The target is the cysteine metabolism repressor from Bacillota.

Target sequence: MKLSTRGRYGLMAMYHLAENYGEGPLSVNYIAEAEDLSVAYLEQLFSRLKTRKLVKSIRGAQGGYVLARPPEEIAIGDVISALEGEMSFSCCSAEDEISCERGEACSAKSILDRIQAQVDSVLDSMTLADMRQ

Starting binder sequence: SEALQRLVRRYEAAAGDEDEQIMVSMLAGDFFIKEGLITAEEDIDPEELFNKILKKYGDEIPPEELEVVREAAERALERFRQ

Predicted structure:
């Protein structure tokens, strides 16, 4: 399981919003310059984050993005899910029989399901507040 | 000049990483727009863009980096045609 470039840069962007929480919106241009990223690329990430209600856009000349909730209320798992989709150790998802051609034949399913549950628990227990220094 | 050199280095470093290459191609496109070499709606041929880059930055580009710059120009334009 590997976090993609999209996931890493999305977390970086959310970190900036968390550090500035309560001090007004941050523009995409500000974050793009700080992290040496494309404005257009970041707009795509923020669009996904906004659809998942993790950020809000603020219109106007001094507009930009803010977190939709306090940093301690936004789980890292929520951010990753918004940007990467579901991340699982096995294709044998219980509710997605189309995506798993080896379901009942997968002898490792039990241990992989347990590992998945631990990873999900960690991602749901960590928040953007844990990134603040 | 330093911005162009950083782009070339990032483009080379992104070899083998498709997601990073997409981001760097978009970053290159942003740079070309900022420098006045293209517009977001311009239907420019990649070779024409490359020649504009050479006209403006040719003194700063070592000969061994010319193909990297040419590829970056081509890829940056593909991002705008989506």
């Amino acid at each position: 399981m590997k976090l993609s470039t999209r996931g890493r840069y999305g977390l970086m962007a959310m970190y900036h919003l968390a550090e500035n929480y309560g001090e007004g919106p941050l523009s995409v241009n500000y974050i793009a310059e700080a992290e040496d990223l494309s404005v257009a690329y970041l707009e795509q990430l923020f669009s996904r984050l906004k659809t998942r209600k993790l950020v809000k856009s603020i219109r106007g000349a001094q507009g930009g993005y803010v977190l939709a909730r306090p940093p301690e209320e936004i789980a890292i798992g929520d951010v990753i899910s918004a940007l990467e989709g579901e991340m699982s150790f096995s294709c044998c998802s219980a509710e997605d029989e189309i995506s798993c051609e080896r379901g009942e034949a997968c002898s490792a399913k039990s241990i992989l399901d347990r590992i998945q549950a631990q990873v999900d628990s960690v991602l749901d227990s960590m928040t953007l507040a844990d990134m603040r220094q | 000049s330093e911005a162009l050199q950083r782009l070339v280095r990032r483009y080379e470093a992104a070899a083998g990483d498709e997601d990073e290459q997409i981001m760097v191609s978009m970053l290159a496109g942003d740079f070309f727009i900022k420098e006045g070499l293209i517009t977001a709606e311009e239907d420019i041929d990649p070779e024409e863009l490359f020649n504009k880059i050479l006209k403006k930055y040719g003194d700063e580009i070592p000969p061994e980096e010319l193909e990297v710059v040419r590829e970056a120009a081509e890829r940056a334009l593909e991002r705008f045609r989506q």

All structures and binding outcomes here come from computational prediction, and none has been measured experimentally.

## Design 1

What does Glu20Trp do to the starting binder, our first template?

It is predicted to be deleterious. The mutation trades an acid on helix 2 for a bulky aromatic ring. Neither version is placed reliably on the target, so contacts cannot explain the difference.

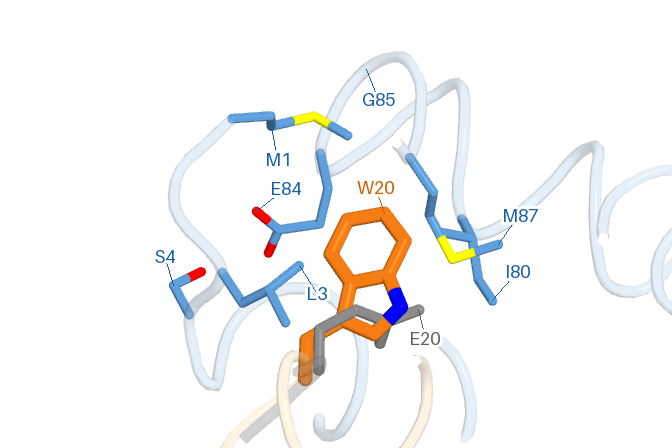
Glu20Trp near target Met1, Leu3, Ile80 and Met87, with the old binder laid onto the new pose; close-ups show old side chains in gray, new ones in orange and target residues in blue. In every panel, a dashed line is a polar contact in that particular model; only those that persist from model to model count as bonds in the text.

## Design 2

How does Leu27Val, also on helix 2, compare with the template?

It gives a poorer predicted binder. Valine is shorter than leucine and less suited to helices, which may matter, but the binding position is uncertain both before and after.

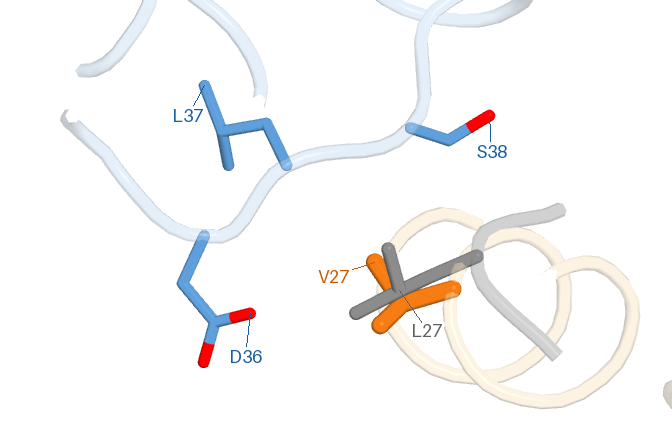
Leu27Val beside target Asp36, Leu37 and Ser38.

## Design 3

What happens with Arg6Tyr + Arg10Tyr on helix 1?

The pair is predicted to be deleterious. Two positive charges give way to aromatic rings, and the binder still has no well-defined place on the target. The effects of the two mutations cannot be separated.

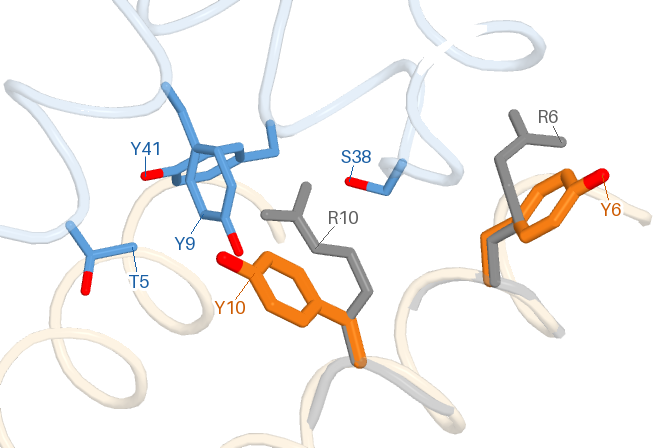
Arg6Tyr + Arg10Tyr with target Thr5, Tyr9, Ser38 and Tyr41, the old binder laid onto the new pose.

## Design 4

What is the effect of Leu27Ile?

This design is a poorer predicted binder, again without a dependable pose. Isoleucine matches leucine in size but, like valine, branches next to the backbone, so shape may matter at this position.

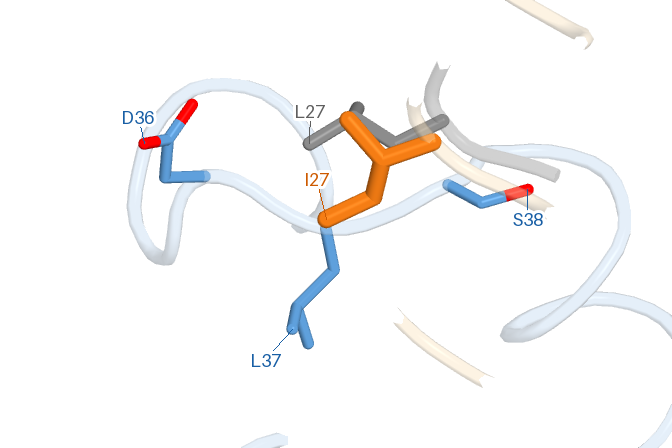
Leu27Ile beside target Asp36, Leu37 and Ser38.

## Design 5

How does the binder respond to Met26Gly?

The mutation is predicted to be deleterious. Glycine removes a long hydrophobic side chain and tends to loosen a helix. Either could contribute, though there are no trustworthy contacts to compare.

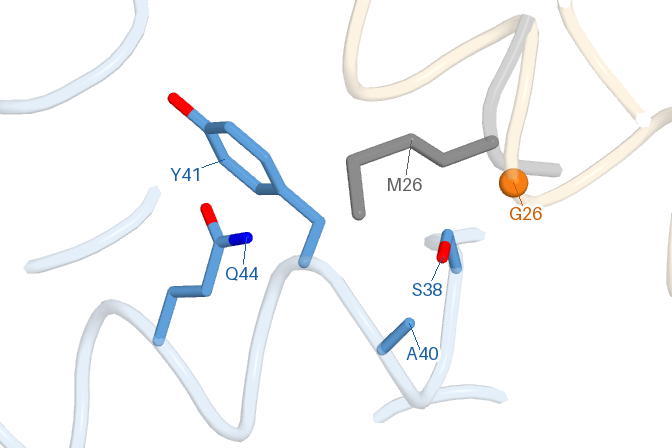
Met26Gly near target Ser38, Ala40, Tyr41 and Gln44.

## Design 6

What comes of Asp19Glu + Glu65Phe?

The result is a better predicted binder, and it becomes the template. The binder now takes up a defined position. Its Glu19, on helix 2, packs against target Thr5, Arg6 and Tyr41, forming a salt bridge with that arginine and a hydrogen bond to the tyrosine. Glutamate reaches one carbon farther than aspartate, which plausibly brings these partners into range. Binder Phe65, on helix 4, makes no consistent target contact, but an indirect contribution cannot be excluded.

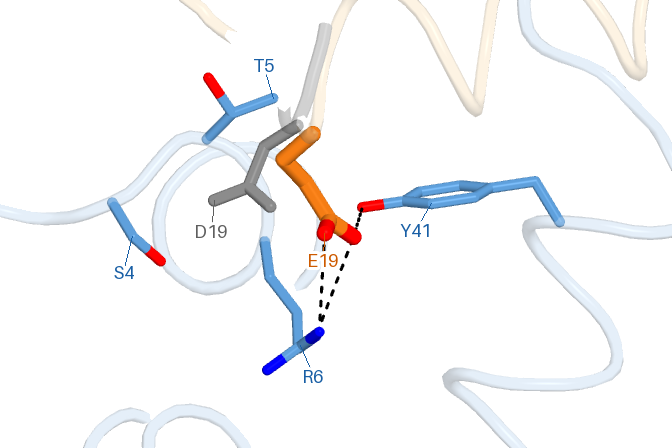
Asp19Glu with target Ser4, Thr5, Arg6 and Tyr41.

## Design 7

How does Leu27Ile + Arg79Tyr fare on this template?

It is predicted to be strongly deleterious. In the template, binder Leu27 rests on target Ser38, and binder Arg79, from helix 4, on target Ala40. With both replaced, the pose becomes uncertain. Leu27Ile was already unfavorable on the starting binder, but the tyrosine may share the responsibility.

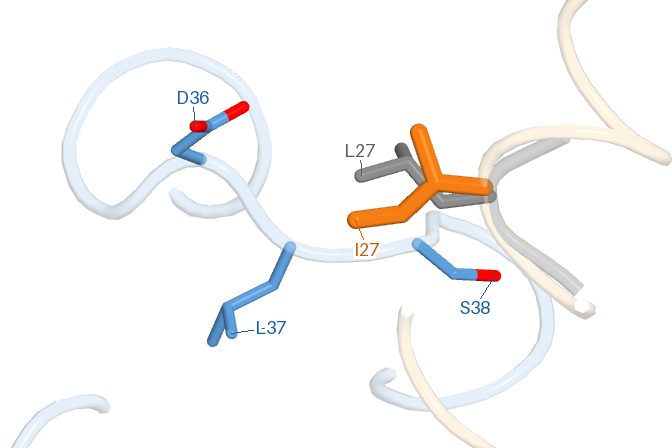
Leu27Ile next to target Asp36, Leu37 and Ser38.

## Design 8

What does Met26Ser do?

It yields a poorer predicted binder. The template's Met26 lies across Ala40, Tyr41 and Gln44 on a target helix, and with serine the binder no longer docks convincingly. A short, polar side chain probably cannot cover the surface that flexible methionine does.

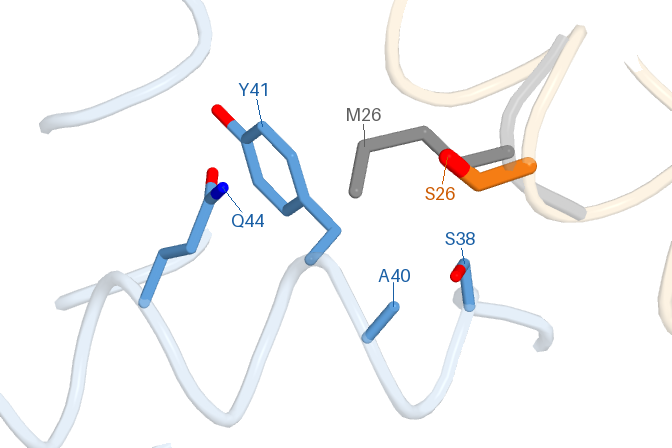
Met26Ser facing target Ala40, Tyr41 and Gln44.

## Design 9

Both mutations in Met23Leu + Met26Ala keep their positions nonpolar, so what is the outcome?

The design is a much poorer predicted binder. In the template, Met23 on helix 2 nestles against target Tyr9, Leu37 and Tyr41, while Met26 covers Ala40, Tyr41 and Gln44. No reliable pose survives the changes. Alanine's lack of reach would fit the serine result, although leucine's shape could also be a problem.

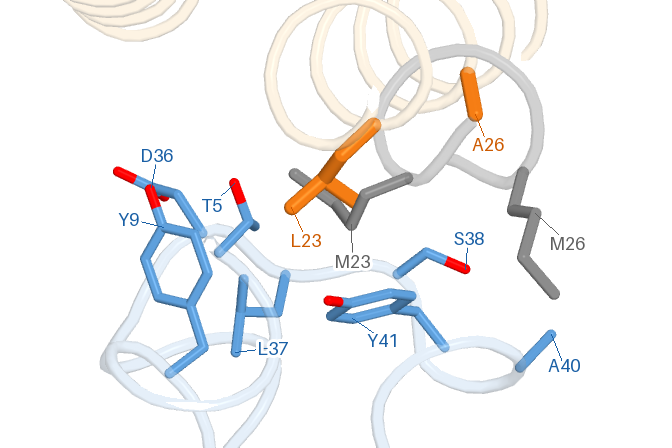
Met23Leu + Met26Ala with target Tyr9, Leu37, Ala40 and Tyr41.

## Design 10

Arginine has a long side chain, as methionine does, so how does Met26Arg behave?

It is predicted to be highly deleterious. The binder loses its clear placement, including the packing on target Ala40, Tyr41 and Gln44. Length alone appears insufficient: a bulky, charged tip is likely costly to bury against this patch.

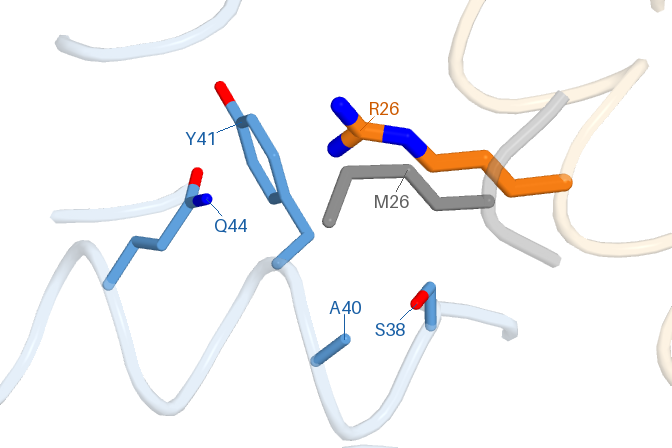
Met26Arg facing target Ala40, Tyr41 and Gln44.

## Design 11

What follows from Asp30Gln on helix 2?

The mutation is predicted to be neutral, and the template stays. Binder Asp30 packs against and hydrogen-bonds to target Ser38, and also bonds to the backbone of Val39. Gln30 keeps only the backbone bond. This suggests that an uncharged hydrogen-bonding group can serve here, and that the Ser38 contacts are dispensable.

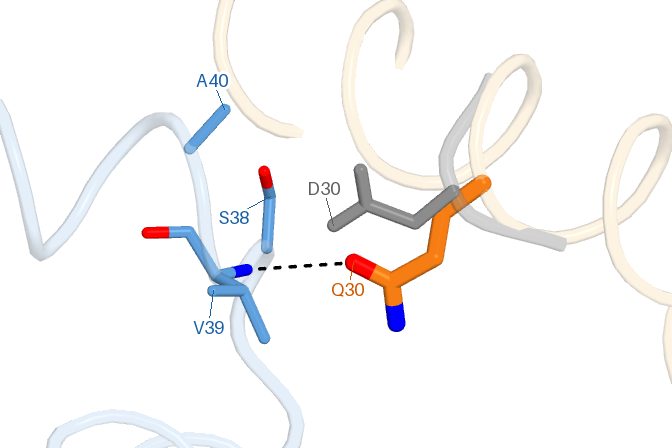
Asp30Gln with target Ser38, Val39 and Ala40.

## Design 12

What does Met23Val do on its own?

It too is predicted to be neutral, so it is not carried forward. Valine touches the same target residues as methionine: Tyr9, Leu37 and Tyr41. Nearby, binder Leu27 picks up target Leu37, while binder Asp30 loses its packing on Ser38 and its bond to the Val39 backbone. The hydrophobic patch seems to accept a smaller side chain, with gains and losses roughly offsetting each other.

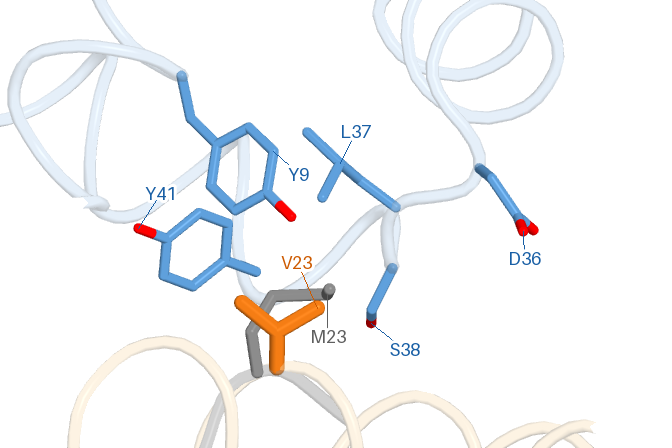
Met23Val with target Tyr9, Leu37 and Tyr41.

## Design 13

How does Asp17Ser + Leu27Asn compare with the template?

It is a far poorer predicted binder. The template's Asp17, in a loop, hydrogen-bonds to target Thr5, and its Leu27 touches Ser38. The variant has no settled position. Serine may be too short for the hydrogen bond, asparagine too polar for the packing, or both.

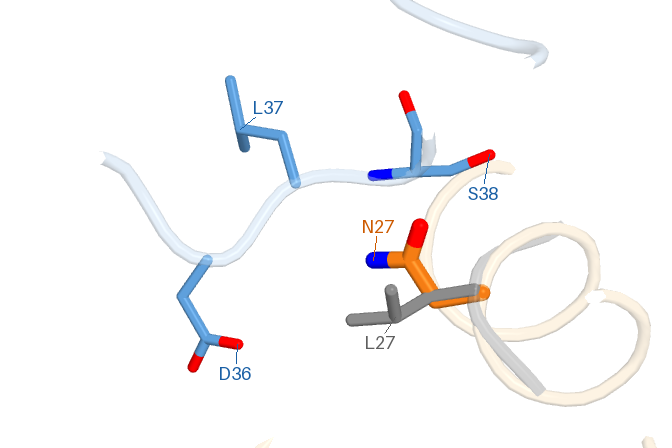
Leu27Asn beside target Asp36, Leu37 and Ser38, with the variant laid onto the template's pose.

## Design 14

What is the effect of Arg6Asp + Met23Leu?

The combination is predicted to be strongly deleterious, and the pose becomes unreliable. Binder Arg6 has no persistent target contact in the template, though reversing its charge could alter longer-range attraction. Leucine might disturb the packing of position 23 on target Tyr9, Leu37 and Tyr41. Since valine is tolerated there, any such problem would probably be one of shape, and neither leucine design tests it alone.

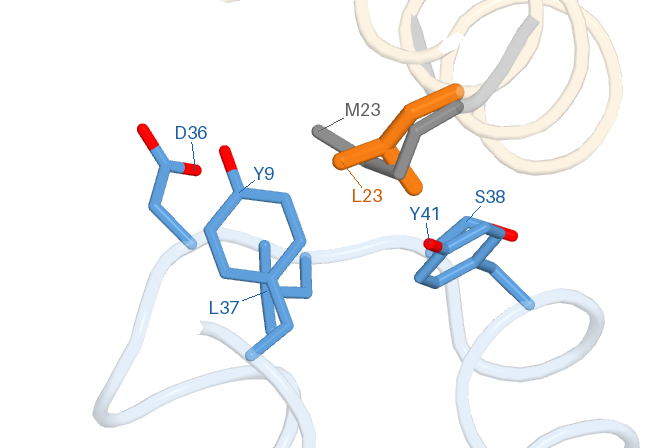
Met23Leu near target Tyr9, Leu37 and Tyr41, with the variant laid onto the template's pose.

## Design 15

What happens when Arg6Asn + Arg79Gln replaces two arginines with amides?

The design is a poorer predicted binder, and its placement is in doubt. Of the two arginines, only binder Arg79 steadily touches the target in the template, at Ala40. Losing that packing or losing positive charge could each account for the result.

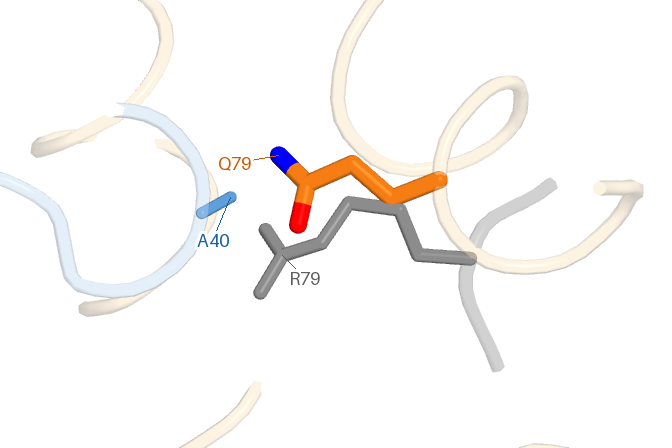
Arg79Gln near target Ala40.

## Design 16

How does Asp17Ser + Leu27Ser turn out?

It is predicted to be severely deleterious. The residues that met target Thr5 and Ser38 are both shortened, and no clear binding mode remains. This design shares Asp17Ser with design 13, so the two cannot tell us whether the loop mutation or a polar residue at 27 matters more.

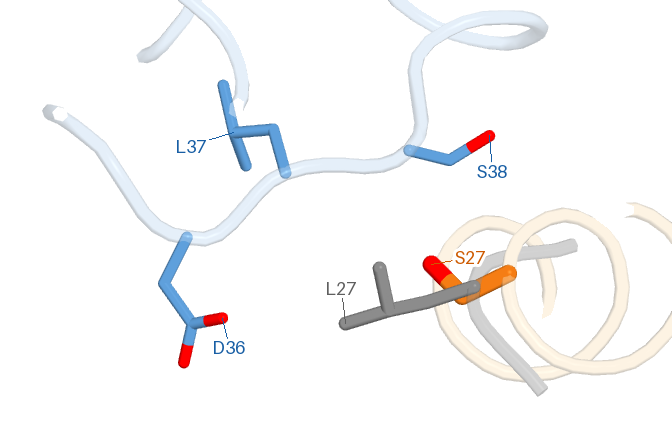
Leu27Ser beside target Asp36, Leu37 and Ser38.

## Design 17

What does Glu19Ala + Glu20Arg do to helix 2's hold on the target?

The pair gives a much poorer predicted binder. In the template, Glu19 engages target Thr5, Arg6 and Tyr41, while Glu20 packs against and hydrogen-bonds to Tyr9. The variant cannot be positioned with confidence. Alanine can form neither the salt bridge nor the side-chain hydrogen bond, and the new arginine may be repelled by target Arg6. Either change could be decisive.

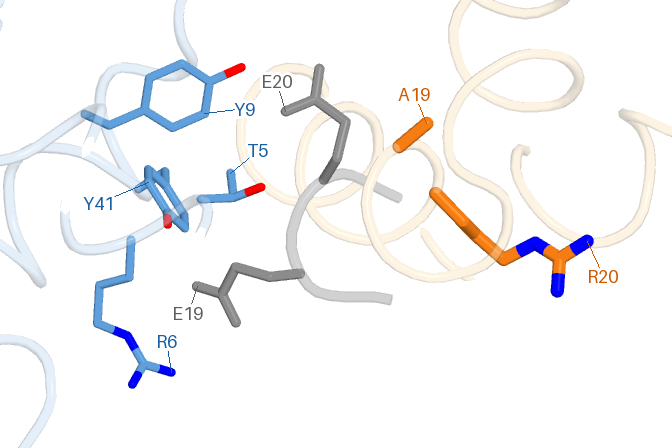
Glu19Ala + Glu20Arg with target Thr5, Arg6, Tyr9 and Tyr41, the variant laid onto the template's pose.

## Design 18

What comes of Leu27Phe + Glu71Ala?

The pair is predicted to be beneficial and is adopted as the new template. Where binder Leu27 reached only target Ser38, Phe27 spreads over the loop residues Asp36, Leu37 and Ser38. Elsewhere, binder Arg6 gains a salt bridge to target Asp36, Met23 reaches Ser38, and Asp30 bonds to the backbone of Ala40.

A broad ring plausibly covers this loop better than the aliphatic or small polar side chains tried before. Position 71, on helix 4, has no lasting target contact in either form, but removing its negative charge may also help.

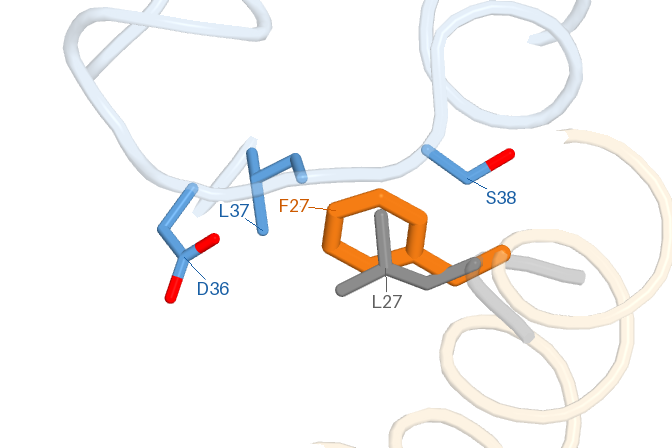
Leu27Phe against target Asp36, Leu37 and Ser38.

## Design 19

How does Phe31Leu, on helix 2, change this template?

It makes a far better predicted binder and is kept. Neither phenylalanine nor leucine at 31 maintains contact with the target, so contacts do not explain the gain. The smaller side chain might let the binder's helices settle differently or leave room for Phe27, one turn away, but this is conjecture.

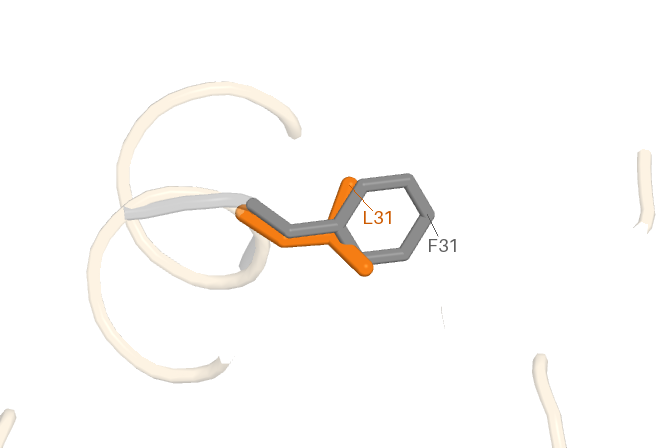
Phe31Leu, with no target residue close enough to be drawn.

## The target's preferences

Design 19 is the best overall, carrying Asp19Glu + Leu27Phe + Phe31Leu + Glu65Phe + Glu71Ala. It is a far better predicted binder than the starting sequence, and its interface is modelled with confidence.

Final binder sequence: SEALQRLVRRYEAAAGDEEEQIMVSMFAGDLFIKEGLITAEEDIDPEELFNKILKKYGDEIPPEFLEVVRAAAERALERFRQ

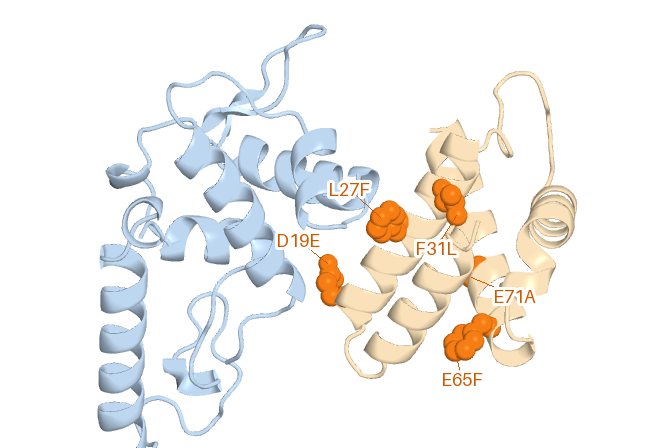
The whole final complex, with the target in pale blue, the binder in pale orange and side chains that differ from the start as orange spheres.

The predictions favor an interface carried mainly by binder helix 2, with a nonpolar center. Position 26 appears to need a long, uncharged side chain such as methionine against target Ala40, Tyr41 and Gln44. Position 23 accepts methionine or valine against target Tyr9, Leu37 and Tyr41. At 27, the favored designs lay phenylalanine over the target loop from Asp36 to Ser38.

Polar contacts flank this center. At one end, the predictions favor binder Glu19 reaching target Arg6 and Tyr41, supported by Asp17 at target Thr5 and Glu20 at target Tyr9. At the other, binder position 30 bonds to the target backbone at Val39, a role either aspartate or glutamine can fill. In the final design, binder Arg6 and Arg10 form salt bridges with target Asp36, and binder Arg79 packs on Ala40. Leucine is strongly preferred to phenylalanine at binder position 31, despite making no steady target contact.

The predictions argue against glycine, serine or arginine at binder position 26, and against valine or isoleucine at 27. They also discourage alanine at 26, leucine at 23, small polar residues at 27, and replacing the acids at 17, 19 and 20 or the arginines at 6, 10 and 79, although that evidence comes almost entirely from paired mutations.